# Designing a helical minibinder against ribosomal protein uS10

Target, small ribosomal subunit protein uS10: MSNQRIRIRLKSFDHRLIDQSSQEIVETAKRTGAQVCGPIPMPTRIERFNVLTSPHVNKDARDQYEIRTYKRLIDIVQPTDKTVDALMKLDLAAGVDVQIALG

Starting binder, 91 residues: SDDDGAAILEALLKQLGQGESLKVVESVLLEIIEDAEDDPVMAENLRIMLEVIRAHIGPYYDPKEGKYRITPEVTQRMKDIHFNEIERRSQ

Here is the predicted structure of the unmutated complex.
């Protein structure tokens, strides 16, 4: 059976959660004999908003807020059957969005 | 942002220094470029990064070790080349 890569994209608003989840995936893949490329930081998505401090405050009184979405890419090279099984059983933190692609 | 570009380049160079092939690193960077298509400035800067890696990384390959020799000096040189090229094209 030809060897394939598993590409895992992680997204989170919390950089500590995404780094923790990334480490768990990397350690799991390495324990099963796979080679790991990553975690590679992808560009952080930053969304900025202007928000009035109160509906009764004049239009010049406002706060600026931003929401950051952190993204990581993990490329698992030469995954084994054990690698796939272990990743399927991995229980990652809530608040981390994980997208897995076979490539 | 420039901080994202520096971090991405550092991480890719680290992978080369750990023995990852240039072909794999190029594939990963192309994936990152695709993810950044909704930010045309970032996507263009990442395409420049790919060109810089392709043009300048070759001398650091150590065939005896079978991997690139990536020192902190090499990393800084690659970052300088990358950001200088961005600046040059913005003029």

The site combined a target loop, G38 to T44, with neighbouring strands carrying R7, R9, Q35, C37, K71, L73, D75 and V77. Binder helix 1 ran along the loop, while helix 2 lay across the strands and reached the loop as well. Nothing was measured experimentally: all structures and outcomes here were computed predictions.

Each mutant was built on the best design so far, called the reference, and compared with it. All substitutions were in the binder.

## Helices 1 and 2 across the site

L12W replaced a helix 1 leucine that rested against target I40. Of the two designs, the reference was the better predicted binder. The mutant could not be placed reliably on the target, so its contacts were unknown. The indole ring may have been too large for the space beside I40.

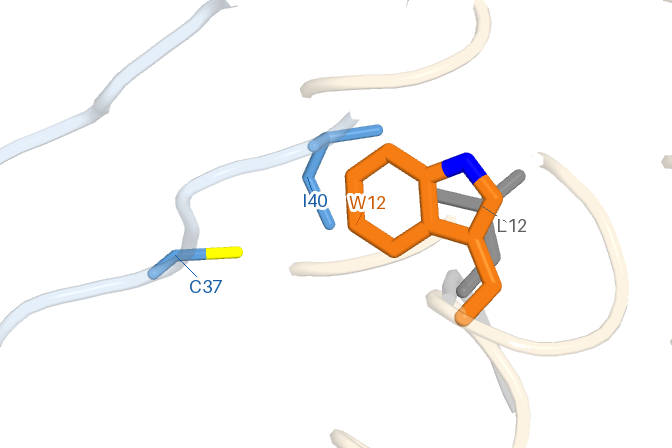
L12W near target C37 and I40, with the old side chain in gray, the new one in orange and target residues in blue. Only one of the repeated predictions is pictured each time, with dashes for its possible hydrogen bonds; a bond that most other predictions lack is treated as absent in the text.

A7V and I8A were made together. Binder A7 only grazed target P41, whereas I8 lay against P41 and P43. Relative to the reference, the pair was predicted to disfavor complex formation. No dependable binding arrangement emerged. Loss of nonpolar contact with the prolines was a plausible cause, although neither substitution was tested alone.

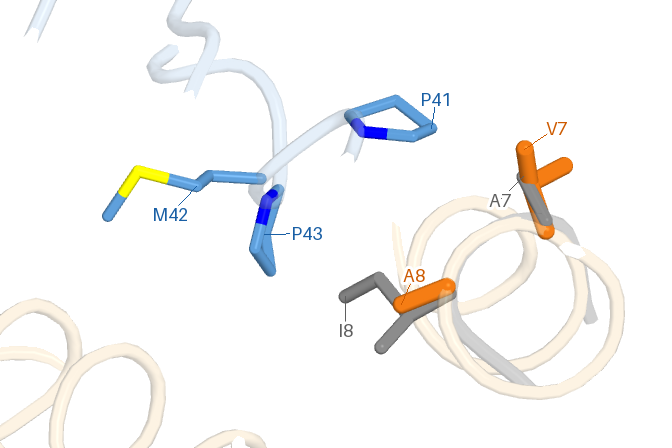
I8A and A7V with target P41, M42 and P43.

V28E and D38S changed a helix 2 valine that touched target D75 and a loop aspartate that formed a salt bridge with target R45. Given both, the model expected greatly diminished binding. It did not settle on a complex. Repulsion between the new glutamate and D75, loss of the salt bridge, or both could have been responsible.

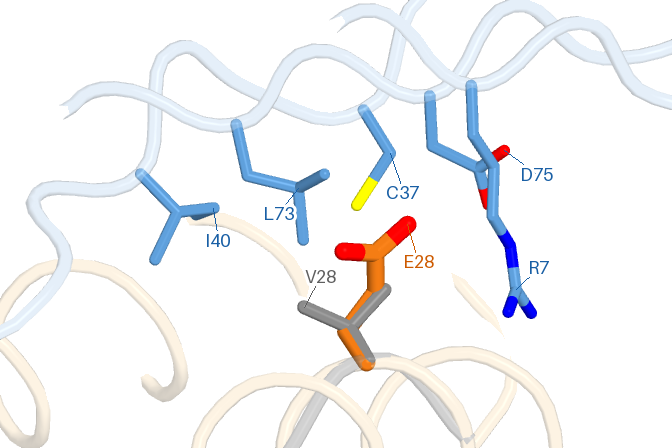
V28E, laid onto the earlier design's pose, with target R7, C37, I40, L73 and D75.

## Helix 1 along the target loop

A11R put a long, charged side chain where alanine had sat against target I40 and P41. The prediction favored the reference over this mutant. The arginine touched I40 and hydrogen-bonded to the target G38 backbone, but its position lost P41, and binder L12 lost I40. The new bond apparently did not repay the disturbed packing.

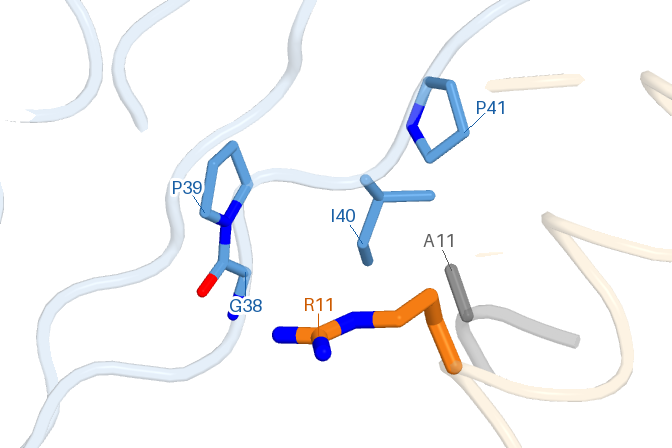
A11R beside target G38, P39, I40 and P41.

D4E lengthened an aspartate that touched target P43 and hydrogen-bonded to the T44 backbone. Modelled complex formation seemed unaffected, and D4 stayed. The glutamate kept the backbone bond and gained a further hydrogen bond to T44, but left P43, while binder A11 lost target P41. These gains and losses may have cancelled.

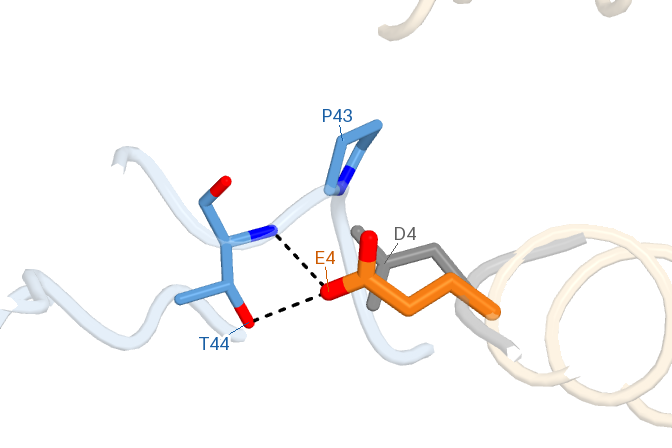
D4E next to target P43 and T44.

A11V added a branch to the alanine facing target I40 and P41. With valine there, binding was expected to weaken. It retained only I40, and binder I8 and L12 lost target P41 and I40, respectively. Even this modest enlargement probably held the helix away from the loop.

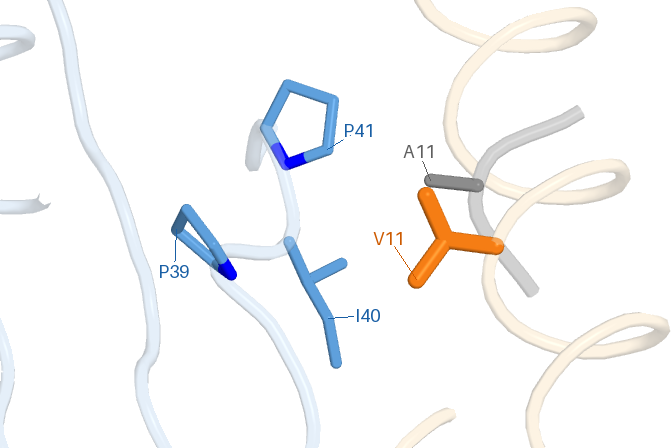
A11V with target P39, I40 and P41.

I8M exchanged the isoleucine on target P41 and P43 for a flexible, unbranched side chain. Neither design was the clearly better predicted binder, so the reference stood. Methionine kept only the P43 contact, which suggested that a sizeable nonpolar group could serve here without copying the isoleucine's shape.

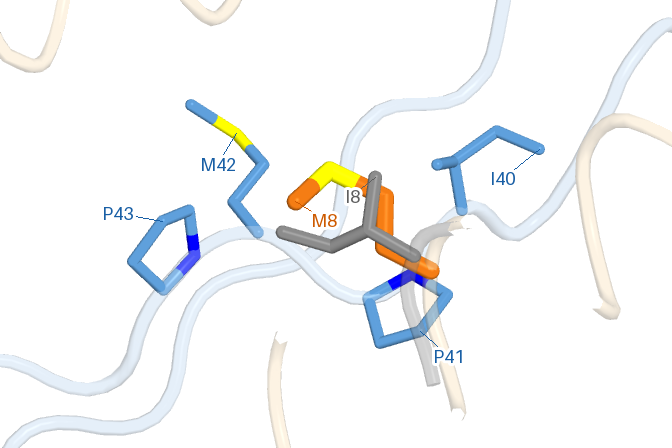
I8M alongside target I40, P41, M42 and P43.

I8L moved the branch point of that same proline-facing side chain. This appeared to leave predicted complex formation unchanged and was not kept. Leucine touched target P43 but not P41, and binder V28 picked up target L73. Its similar size and hydrophobicity probably made leucine an adequate replacement.

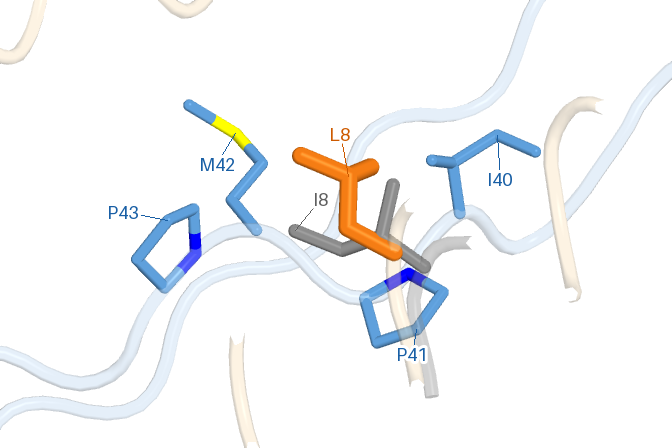
I8L alongside target I40, P41, M42 and P43.

## The margins of the interface

Q18E and A36E introduced acids in helices 1 and 2, at positions with no persistent target contact. Given the pair, the model expected improved binding, and this mutant became the reference.

Binder E36 lay against target P43 and formed a salt bridge with K71, while E18 remained unengaged. Binder E20 also gained contact with target C37, and V28 with target I40, although binder D38 lost its bridge to target R45. Charge pairing with K71 offered the most direct explanation, but the contribution of each substitution could not be separated.

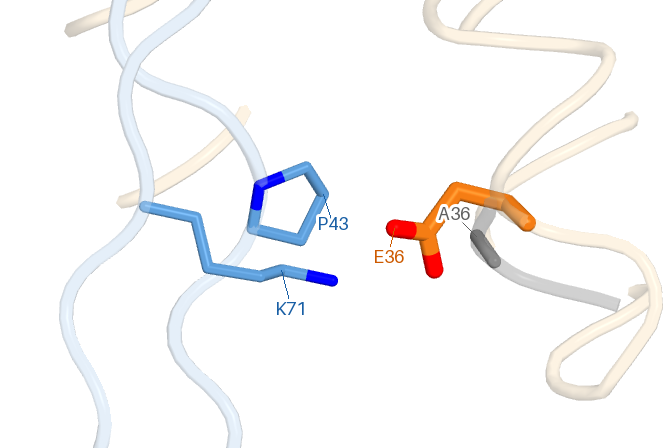
A36E with target P43 and K71.

G5L replaced a helix 1 glycine that made no lasting contact with the target. Of the two designs, the mutant was the better predicted binder, and L5 was carried forward. The leucine made no lasting contact either, so the contacts did not explain the gain. Leucine favors helices much more than glycine does and may have steadied helix 1.

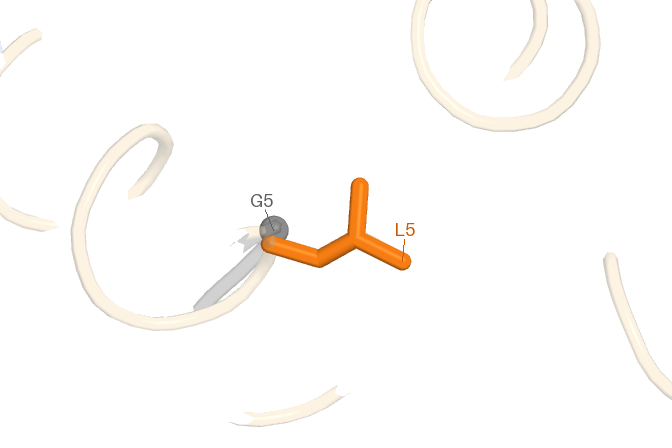
G5L, with no target residue close enough to be drawn.

## The target arginines and the adjoining loop

S27F and E31Q altered the polar face of helix 2. In the reference, S27 hydrogen-bonded to target R5, while E31 lay against target R7, R9 and L73 and formed salt bridges with those arginines. Together the substitutions seemed to strongly disfavor complex formation in the model.

The phenylalanine rested on target R5 and R7, and the glutamine touched R7 and hydrogen-bonded to R9. Farther away, binder D4 lost a hydrogen bond to target T44, Q15 its packing against target G38, and E20 its contact with target C37. A neutral amide cannot form salt bridges, which may explain the decline, though the bulky ring could have contributed.

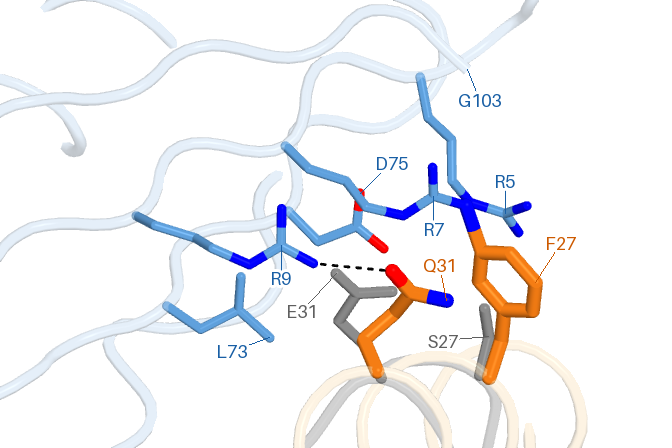
E31Q and S27F among target R5, R7, R9, L73, D75 and G103.

I8T put a smaller, polar residue in place of the isoleucine, which by now spanned target P41, M42 and P43. The model expected diminished binding. Threonine traded that packing for a hydrogen bond to the P41 backbone. Binder V28, D35 and L46 gained contacts with target L73, K11 and P43, respectively, while binder D4, Q15 and E20 each lost an interaction. Since methionine and leucine had been tolerated, the likely problem was too little nonpolar bulk.

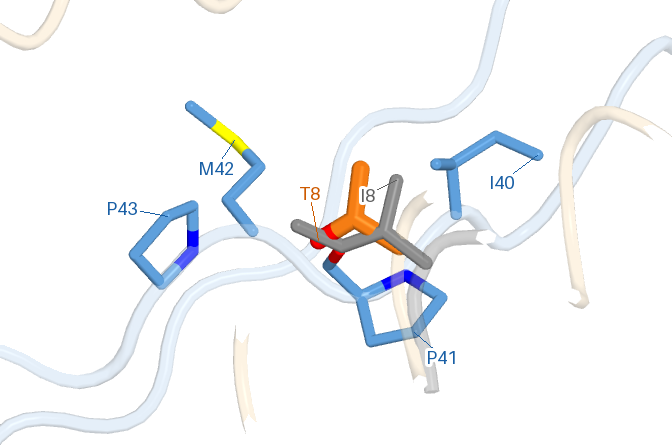
I8T beside target I40, P41, M42 and P43.

Q15I and I32W came together. Binder Q15 touched target C37, G38 and I40 and hydrogen-bonded to the G38 backbone, while I32 sat against target M42. The reference was by far the better predicted binder. The mutant's placement was too uncertain to assign contacts. Isoleucine could not supply the glutamine's side-chain hydrogen bond, and tryptophan may have crowded the loop, so either could have been at fault.

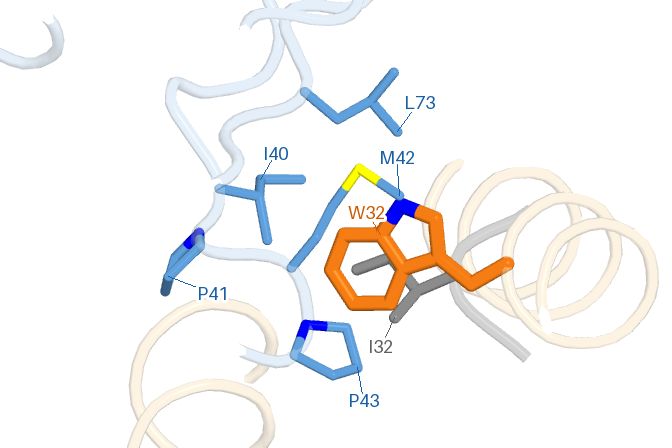
I32W with target I40, P41, M42, P43 and L73.

A11L placed leucine where the alanine methyl met target I40 and P41. Relative to the reference, it was predicted to disfavor complex formation severely. No reliable bound structure was obtained. As with arginine and valine, the simplest reading was a lack of room between helix and loop.

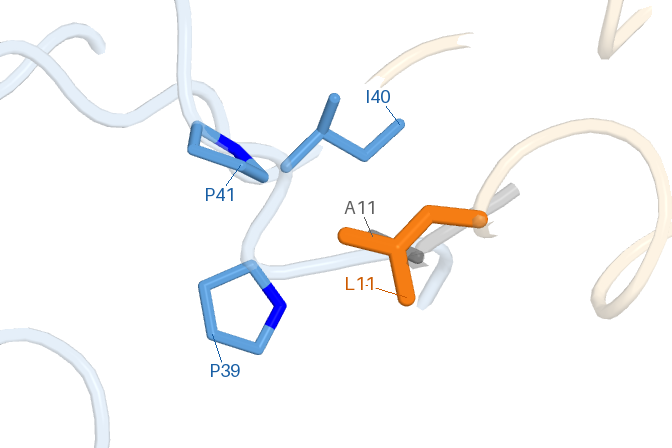
A11L facing target P39, I40 and P41.

## The strand around target C37

E20I changed a binder loop glutamate that hydrogen-bonded to target Q35 and touched C37. Given this substitution, the model expected better binding, and the mutant became the reference. Isoleucine gave up the hydrogen bond and packed against both Q35 and C37. Covering this patch with a nonpolar side chain was probably worth more than a polar bond that had to compete with water.

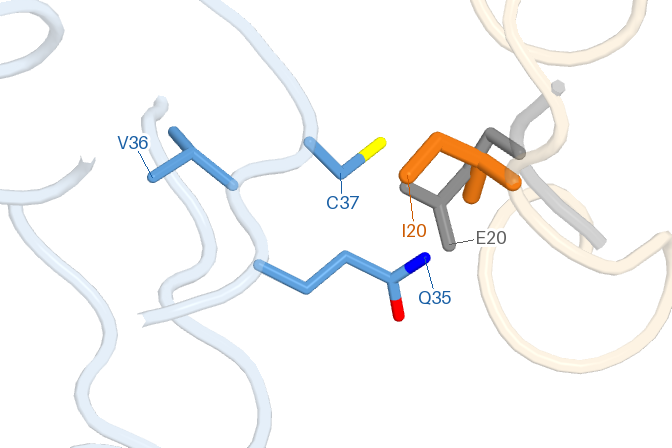
E20I over target Q35, V36 and C37.

Q15M removed the amide from a residue that touched target C37 and G38 and hydrogen-bonded to the G38 backbone. Between the two, the reference was predicted to bind much better. Methionine touched C37 and I40 but made no such bond, and binder I8, L12 and V24 lost target P41, I40 and C37, respectively. The glutamine's hydrogen bond probably helped align the surrounding nonpolar contacts.

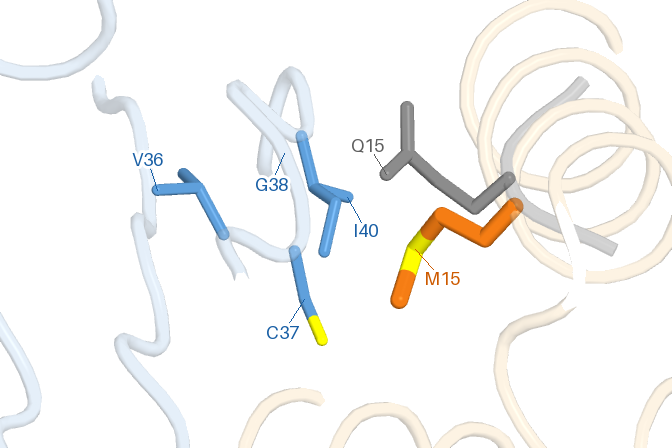
Q15M with target V36, C37, G38 and I40.

I20F replaced the isoleucine on target Q35 and C37 with an aromatic residue. Computed complex formation seemed about as favorable as before, and I20 was retained. The ring kept those contacts and reached target V36 and V77, but binder V24 lost V77. Phenylalanine may have partly taken over its neighbour's role, with little net benefit.

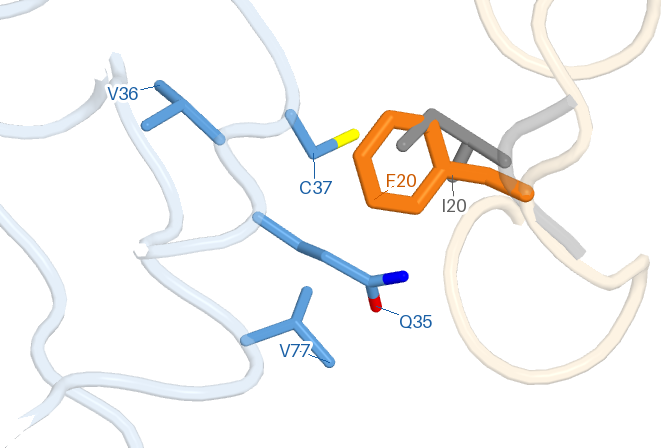
I20F over target Q35, V36, C37 and V77.

## Helix 1 opposite target P41

A7Y and A11L enlarged two alanines a helical turn apart. A7 had only brushed target P41, while A11 fitted against I40 and P41. With both substitutions, the expected binding fell sharply. Tyrosine and leucine each touched P41, position 11 lost I40, and binder I32 gained contact with I40. A11L alone had been highly unfavorable in an earlier reference, so it could account for the result; the tyrosine's own effect remained unknown.

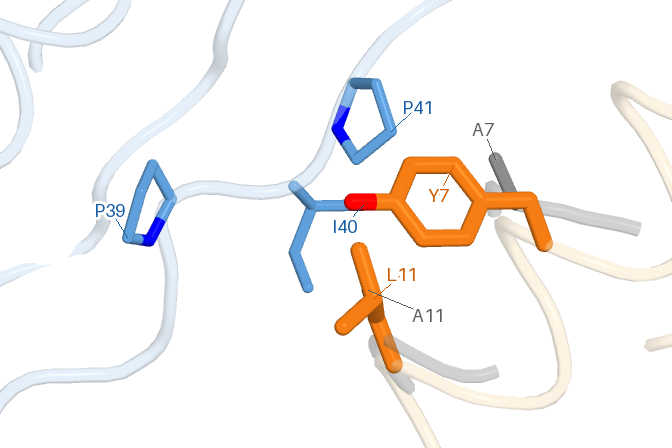
A11L and A7Y with target P39, I40 and P41.

I8L was made again in the updated reference, where the isoleucine covered target P41, M42 and P43. Neither design emerged as the better predicted binder, and I8 stayed. Leucine made only glancing contact with target I40 and P41. The contacts did not explain this tolerance, although it agreed with the earlier leucine and methionine mutants.

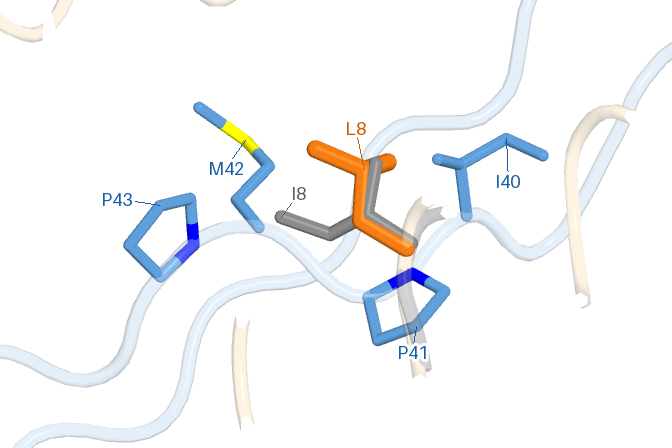
I8L near target I40, P41, M42 and P43.

## The whole interface

The best design carried G5L, Q18E, E20I and A36E, and was predicted to bind far better than the starting binder. Its interface was modelled with confidence.

Final binder: SDDDLAAILEALLKQLGEGISLKVVESVLLEIIEDEEDDPVMAENLRIMLEVIRAHIGPYYDPKEGKYRITPEVTQRMKDIHFNEIERRSQ

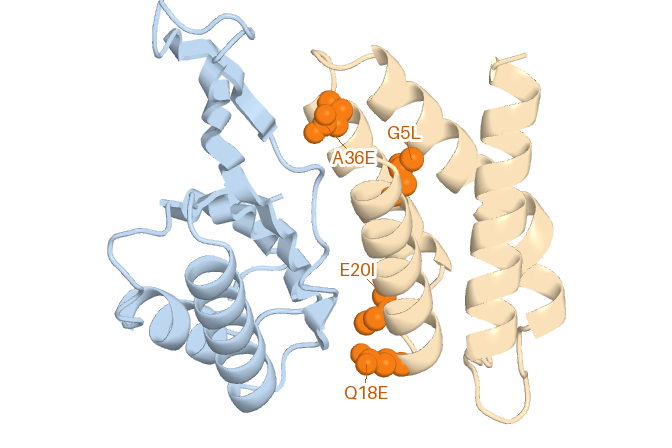
The final complex, with the target in pale blue, the binder in pale orange and side chains that differ from the start as orange spheres.

Along the target loop, the predictions favored a close-fitting helix 1. Binder position 8 needed a sizeable nonpolar side chain, with isoleucine, leucine and methionine about equal, and position 11 did best as alanine. Leucine was preferred to tryptophan at 12. Hydrogen bonds flanked this patch, from glutamine at 15 to target G38 and from either acid at 4 to target T44. Leucine was also preferred to glycine at 5, away from direct contact.

Over the strands, the predictions favored isoleucine or phenylalanine at binder position 20, against target Q35 and C37. The best design kept aliphatic V24, V28 and I32, and used E31, D35 and E36 to meet target R7, R9 and K71. Support for these helix 2 choices was less direct, resting on modelled contacts and paired substitutions.

The predictions argued against enlarging binder position 11, making 8 small or polar, and removing the amide at 15. They also disfavored the pairs that put an acid at 28 beside target D75, neutralized E31, or placed tryptophan at 32.